# Varying a nanobody against DksA

The nanobody covers a mostly helical surface of DksA, a bacterial transcription factor that binds RNA polymerase. Charged and nonpolar side chains mingle there, and a short loop runs between two of the helices.

Target sequence: MVAIDNYIPSESEEYMCEKHLEYFRDKLQNWKEEIISNSKLTLENLQEKNSFPDDTDRASNETDRSIELRARDRQRKLISKIDKALKSIEDGEYGYCEETGDPIGLARLEARPTATLSVEAQERHERNEKIYRFK

Starting nanobody: DVQLVESGGGLVQPGGSLRLSCAASGFNAVYYALGWFRQAPGKEREFIGAINWFLGSTYYEVSEKGRFTISRDNSKNTLYLQMNSLRPEDTAVYYCAAMEPIQEEWEPAYWGQGTLVTVSS

The predicted pose of the binder on its target:
């Protein structure tokens, strides 16, 4: 069932009820589709540039290829995180911190639907790293 | 390359309001959250809040909610920070920042130069 007219997950609902899961699934799927659409257009433009036979452009083509590879890597990493989140929705694990099992929270997931740690767990990692790394 | 330029800082009296702007360019909306940080004299830079640019959702550090509002104009690629009920403690350099959503924390990849806000009688 598609959420009707500006549905926003609420604390009054059971955490990660079907409405919550459908809401985040739709957000993640929409985001993934936009990334793919962006990637496809960029790739087509680069392929058109590389279609003429000219050996004097080899260095320029290698530079373009390096830029494209970095862009593809960023896209692949983000899609991988989205797919992980989508799989966790299928597996019934979405919305809970990987380290502690505590709820990540609706507010955090609204801003970062791919989050895997609660804010508390993430801050603990940051504090421990600072303490461990002597200045 | 992402470019961020803040504007709108200045001197304001306690209780006043100010709106900061951040003109952003060179970024792909689908890969970035844009947000605000500030740094008071002698203190560490602190996070205020951010918007996931494609999804449009906002997040605020709890201590700042109610007085500060983050918004955007997608057609101008401009991020805003509306600050109300300003206090001398809000005196700081305010920074616009771009963060990649794949990061596990609010750690910016790009920073603006900052704009100074002074709250004083």
């Amino acid at each position: 069932m598609v959420a009707i007219d500006n549905y926003i997950p609420s604390e009054s609902e059971e955490y990660m009820c079907e409405k919550h899961l459908e809401y985040f699934r739709d957000k993640l799927q929409n985001w993934k589709e936009e990334i793919i659409s962006n990637s496809k257009l960029t790739l087509e433009n680069l392929q058109e540039k590389n279609s003429f036979p000219d050996d004097t452009d080899r260095a320029s083509n290698e530079t373009d290829r390096s830029i494209e590879l970095r862009a593809r890597d960023r896209q692949r990493k983000l899609i991988s995180k989205i797919d992980k989140a989508l799989k966790s929705i299928e597996d019934g694990e979405y919305g809970y911190c990987e380290e502690t099992g505590d709820p990540i929270g609706l507010a955090r997931l609204e801003a970062r639907p791919t989050a895997t740690l609660s804010v508390e767990a993430q801050e603990r990692h940051e504090r421990n790293e600072k303490i461990y790394r002597f200045k | 390359d992402v470019q961020l330029v803040e504007s709108g800082g200045g001197l304001v009296q306690p209780g006043g309001s100010l709106r900061l702007s951040c003109a952003a360019s060179g970024f792909n909306a689908v890969y970035y959250a844009l947000g605000w940080f500030r740094q008071a004299p002698g203190k560490e830079r602190e996070f205020i809040g951010a918007i996931n640019w494609f999804l449009g959702s906002t997040y605020y550090e709890v201590s700042e909610k109610g007085r500060f509002t983050i918004s955007r104009d997608n057609s101008k690629n401009t991020l805003y920070l509306q600050m109300n009920s300003l206090r001398p403690e809000d005196t700081a350099v305010y920074y616009c920042a771009a963060m990649e959503p794949i990061q596990e924390e609010w750690e910016p990849a790009y920073w603006g130069q900052g704009t100074l806000v002074t709250v004083s009688s």

Numbering is sequential along each chain and follows no antibody scheme. Substitutions always belong to the nanobody, whose binding loops are CDR1, CDR2 and CDR3. All structures and effects on binding are computed, not measured.

## Trial 1: Y31S+S57R

In CDR1, Y31 rests against target I35 and Q75 and hydrogen-bonds to the latter. In CDR2, S57 bonds to the backbone of target E110. What does Y31S+S57R do?

Predicted binding is weaker than for the start. No reliable pose emerges, though losing either residue's contacts could be responsible.

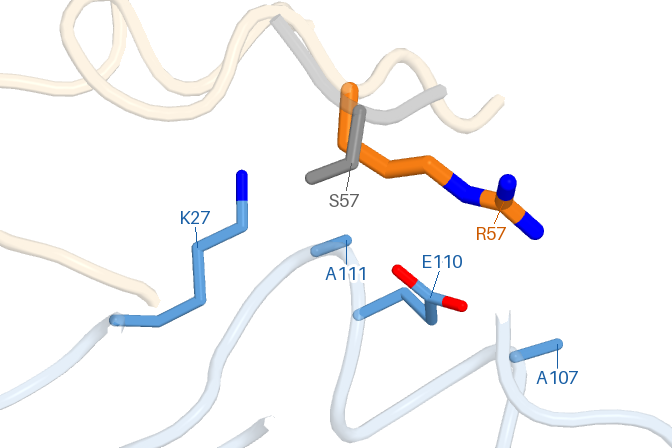
S57R near target K27, A107, E110 and A111, with the old side chain gray, the new one orange and target residues blue. The close-ups each come from a single predicted structure, whose polar contacts are dashed; the discussion ignores those that don't recur across predictions.

## Trial 2: I102K+E104L

In CDR3, I102 grazes target K81, while E104 brushes target K81, T116 and Q122. How does I102K+E104L fare?

It comes out behind the start in the prediction. Its placement is uncertain, but a new lysine near target K81 may bring repulsion.

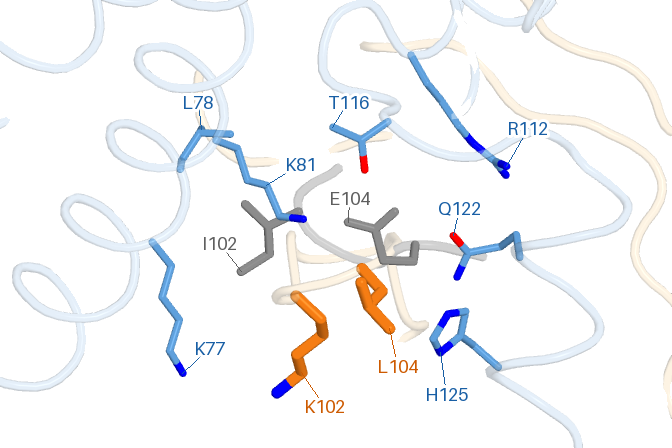
I102K+E104L near target K77, L78, K81, T116 and Q122.

## Trial 3: Y32E+S57A+E104L

Y32 in CDR1 just reaches target R74, S57 bonds to the target backbone, and E104 makes glancing contacts. What follows from Y32E+S57A+E104L?

The modelled interaction gets weaker, with no dependable structure to inspect. One possible cost is that alanine lacks the hydroxyl of S57.

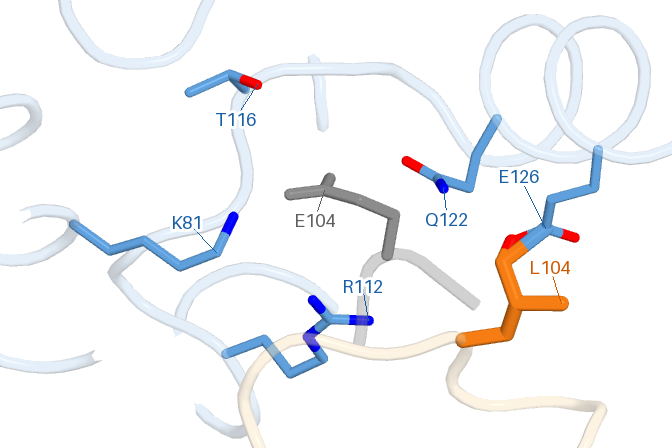
E104L near target K81, R112, T116 and Q122.

## Trial 4: Y31I+Y32F+Q103D

Y31 meets target I35 and Q75, Y32 skims target R74, and Q103 in CDR3 has no lasting partner. Does Y31I+Y32F+Q103D help or hurt?

It is predicted to diminish binding. The new contacts are unresolved, although isoleucine cannot reproduce the tyrosine's hydrogen bond to target Q75, which may matter.

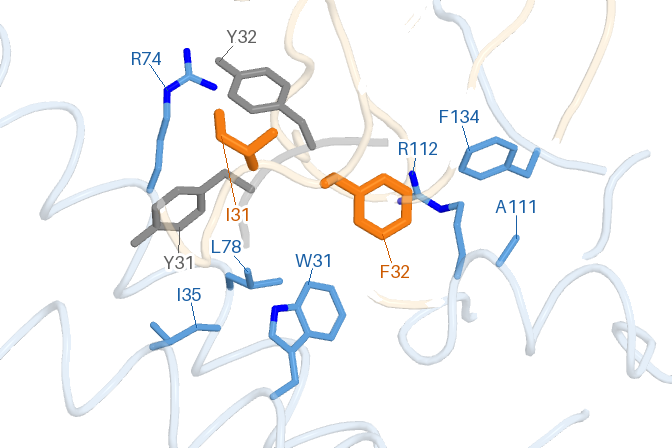
Y31I+Y32F near target W31, I35, R74 and L78.

## Trial 5: N52S+F54G

In CDR2, N52 lightly touches target W31 and A111, and F54 lies against target W31 and E34. What happens when N52S+F54G shrinks both?

The variant is expected to be a weaker binder. It cannot be placed with confidence, but removing the ring plausibly sacrifices packing on the target's tryptophan.

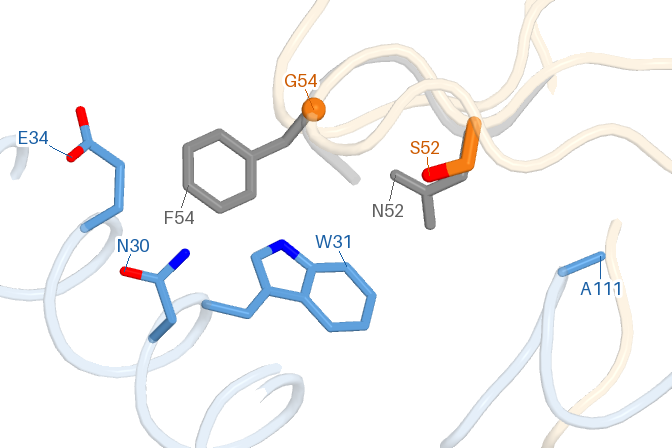
N52S+F54G, overlaid on the earlier design's pose, near target W31, E34 and A111.

## Trial 6: L55E+E100R

L55 in CDR2 nestles among target K27, W31 and P113, while E100 in CDR3 forms a salt bridge with target R74. How do the charges of L55E+E100R suit these sites?

Predicted binding is weaker, and the pose is unsettled. Burying a carboxylate and facing arginine with arginine could each be costly.

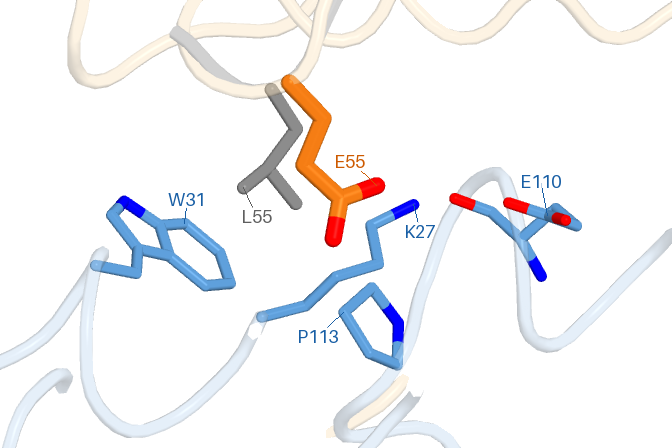
L55E, overlaid on the earlier design's pose, near target K27, W31 and P113.

## Trial 7: V30S+F54Y+E104L

V30 in CDR1 contacts target E34 and I35 and makes a backbone hydrogen bond to target W31. F54 leans on that tryptophan, and E104 hardly engages. Where does V30S+F54Y+E104L rank?

It comes out behind in the prediction, without a trustworthy pose. Serine may be too small and polar beside target I35.

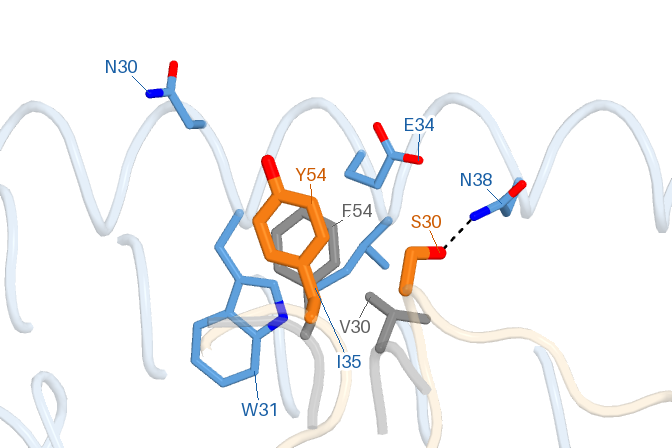
V30S+F54Y near target W31, E34, I35 and N38.

## Trial 8: L55H+S57F+W106S

L55 sits against target K27, W31 and P113, S57 bonds to target E110, and W106 in CDR3 covers target R112. What is the effect of L55H+S57F+W106S?

The modelled interaction gets weaker, so the start remains the best design so far. The geometry is unclear, but lost nonpolar packing is a reasonable suspect.

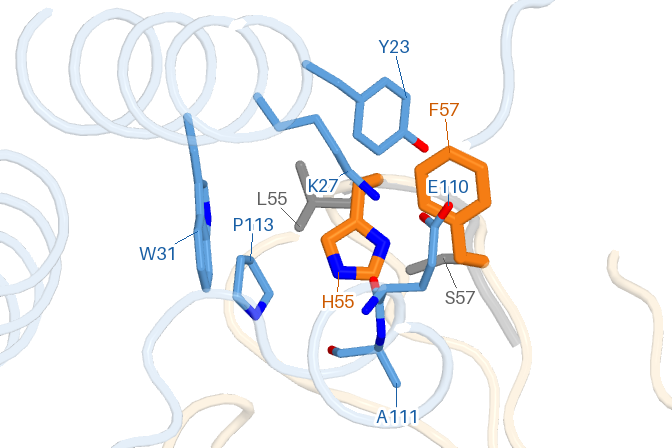
L55H+S57F, overlaid on the earlier design's pose, near target K27, W31, E110 and P113.

## Trial 9: V30L+L55F+E105S

V30 and L55 both adjoin target W31. E105 in CDR3 hydrogen-bonds to target Q122 and lies against the similarly charged target E126. What does V30L+L55F+E105S bring?

Predicted binding is far stronger, making this the best design so far. L30 additionally reaches target N38, and F55 keeps the leucine's partners. S105 hydrogen-bonds to target E126 and, through its backbone, to target R112. Elsewhere, N52 engages target A111 as Y59 leaves it, and the E100 backbone bonds to target R112. Fuller packing and relief of repulsion may both contribute.

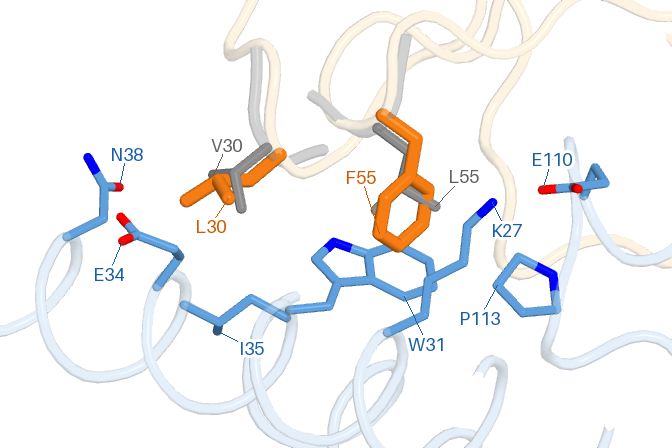
V30L+L55F near target K27, W31, I35, N38 and P113.

## Trial 10: F55L+Q103G+E104P

In this new design, F55 contacts target K27, W31 and P113, and the Q103 backbone bonds to target R112. E104 now forms a salt bridge with target R108 and hydrogen bonds with target T116 and L117. How does F55L+Q103G+E104P compare?

It is expected to be a weaker binder and is set aside. L55 and G103 preserve their predecessors' contacts, but P104 offers only a backbone bond to target R112. Losing the glutamate's network is the likeliest cause.

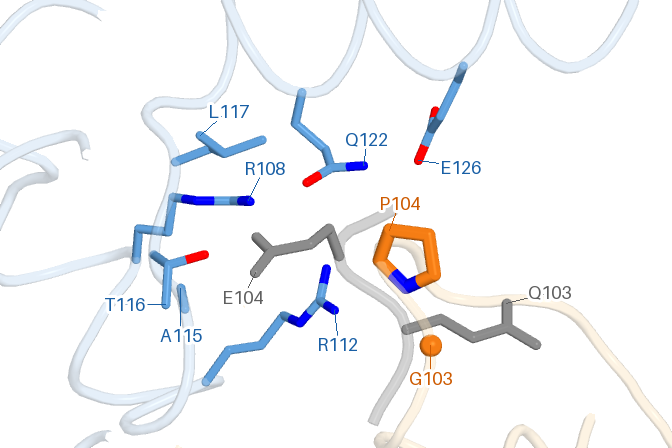
Q103G+E104P near target R108, R112, T116 and L117.

## Trial 11: P101L+I102P

P101 in CDR3 touches target W31 and makes a backbone bond to target R112, while I102 lies along target K77, L78 and K81. What if P101L+I102P moves the proline along by one position?

The pair is predicted to boost binding and is carried forward. L101 keeps the same partners, P102 touches only target L78, and E100 loses its salt bridge. These contacts do not explain the gain.

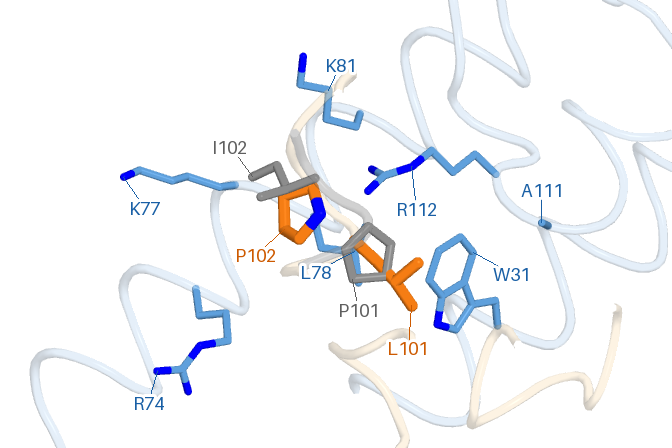
P101L+I102P near target W31, K77, L78, K81 and R112.

## Trial 12: N52I+S57I+L101V

N52 hydrogen-bonds to the backbone of target A111, and S57 to target K27 and E110. L101 spans target W31 and R112. How do the branched side chains of N52I+S57I+L101V fare?

The modelled interaction gets weaker, and the substitutions are dropped. The isoleucines still touch target A111 and E110 but without the hydrogen bonds, and V101 scarcely reaches target W31. Lost polar contacts and shorter reach could both count.

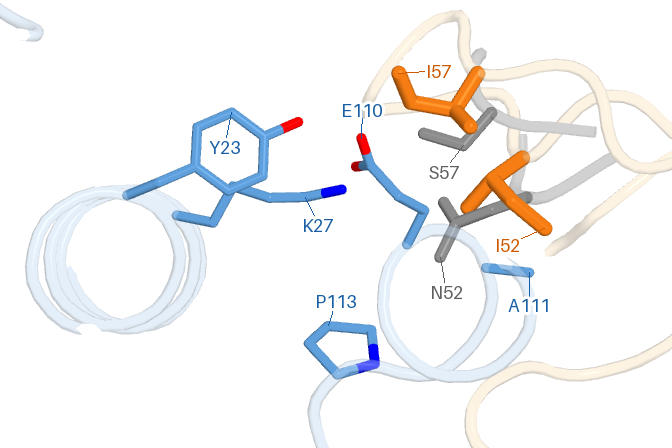
N52I+S57I near target K27, E110 and A111.

## Trial 13: F55Y+L101V

F55 sits among target K27, W31 and P113, and L101 meets the same tryptophan and target R112. What comes of F55Y+L101V?

Predicted binding is far weaker, so neither substitution stays. Y55 keeps its packing and bonds to the backbone of target K27, while S57 loses its bond to that lysine. V101 touches target W31 but gives up the bond to target R112. The hydroxyl may disturb a snug site, though valine, shared with trial 12, is also suspect.

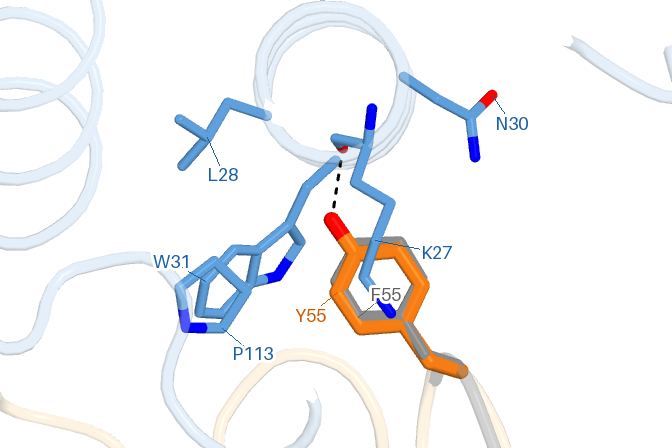
F55Y near target K27, W31 and P113.

## Trial 14: E100Y+L101M+P102I

The backbones of E100 and L101 bond to target R112, L101 touches target W31, and P102 rests on target L78. Where does E100Y+L101M+P102I land?

It comes out ahead in the prediction and becomes the best design so far. The backbone bonds persist, and M101 lies against both target W31 and R112. I102 regains target K77 and K81, adding a backbone bond to the latter. Flexible methionine and restored isoleucine probably fill the surface better, though no substitution is tested alone.

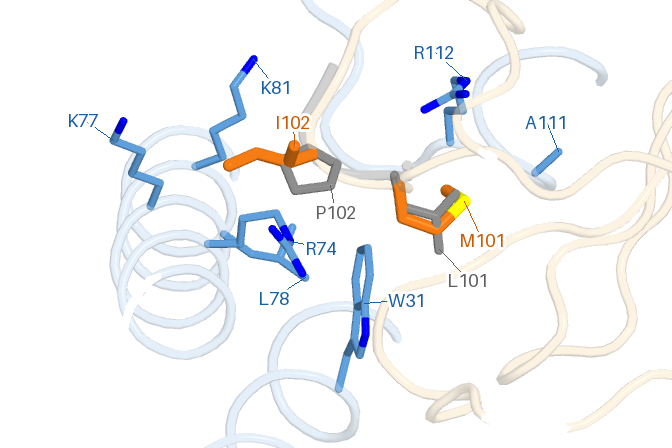
L101M+P102I near target W31, K77, L78, K81 and R112.

## Trial 15: Y31W+Y59M+W106T

Y31 bonds to target Q75 and touches target L78, Y59 in CDR2 meets target A107 and R108, and W106 covers target A111 and R112. What does Y31W+Y59M+W106T do?

It is predicted to diminish binding greatly and is not kept. The binder's W31 lacks the bond to target Q75, M59 contacts target A107 and A111, and T106 shifts to target Q122, E123 and E126. M101 and I102 lose backbone bonds, suggesting that W106 helps position CDR3.

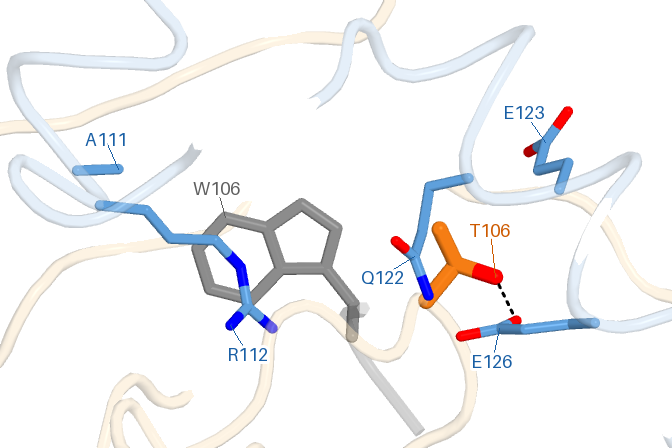
W106T near target A111, R112, Q122, E123 and E126.

## Trial 16: N28T+Q103G+E104D

N28 in CDR1 hydrogen-bonds to target N38, and the Q103 backbone to target R112. E104 engages target R108, T116 and L117, among others. How does N28T+Q103G+E104D turn out?

The variant is expected to be a far weaker binder. T28 has no steady partner, G103 only grazes target R112, and D104 makes just backbone bonds to target R108 and R112. Y100 and M101 also release target R112. Aspartate may be too short despite its matching charge, and glycine may loosen the loop.

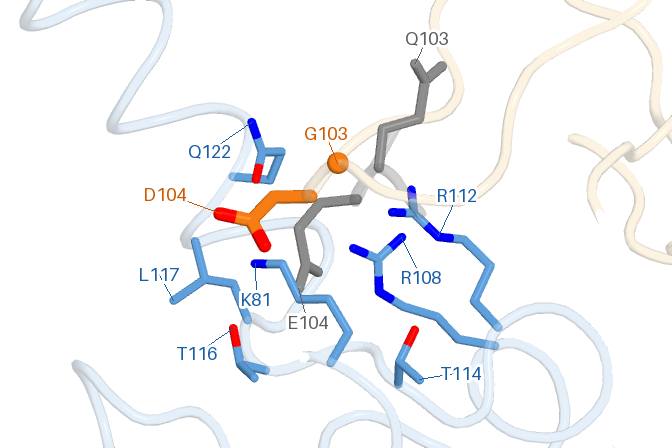
Q103G+E104D near target R108, R112, T116 and L117.

## What the predictions favor

The best design overall comes from trial 14. It differs from the start by V30L+L55F+E100Y+P101M+E105S, and its predicted binding is far stronger.

Final nanobody: DVQLVESGGGLVQPGGSLRLSCAASGFNALYYALGWFRQAPGKEREFIGAINWFFGSTYYEVSEKGRFTISRDNSKNTLYLQMNSLRPEDTAVYYCAAMYMIQESWEPAYWGQGTLVTVSS

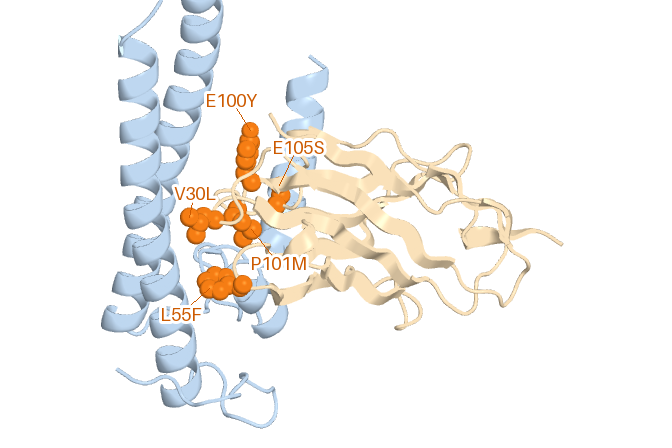
The final complex, with the target pale blue, the nanobody pale orange and side chains that differ from the start as orange spheres.

The predictions favor generous nonpolar side chains around target W31, supplied by the binder's L30, F54, F55 and M101, with I102 against target L78. They also favor a CDR3 whose backbone hydrogen-bonds to target R112, with W106 alongside. Glutamate at binder position 104 reaches both target R108 and the backbone of target T116 and L117, while a small, neutral, polar residue at 105 suits the acidic target E126. The binder's N28, Y31, N52 and S57 add hydrogen bonds around this core.

Because the substitutions come in groups, preferences at single positions remain inferences. With that caution, the predictions argue against valine at binder position 101, polar groups at 55, small residues at 54 or 106, replacing E104 even with aspartate, and stripping the hydrogen-bonding groups from 52 and 57.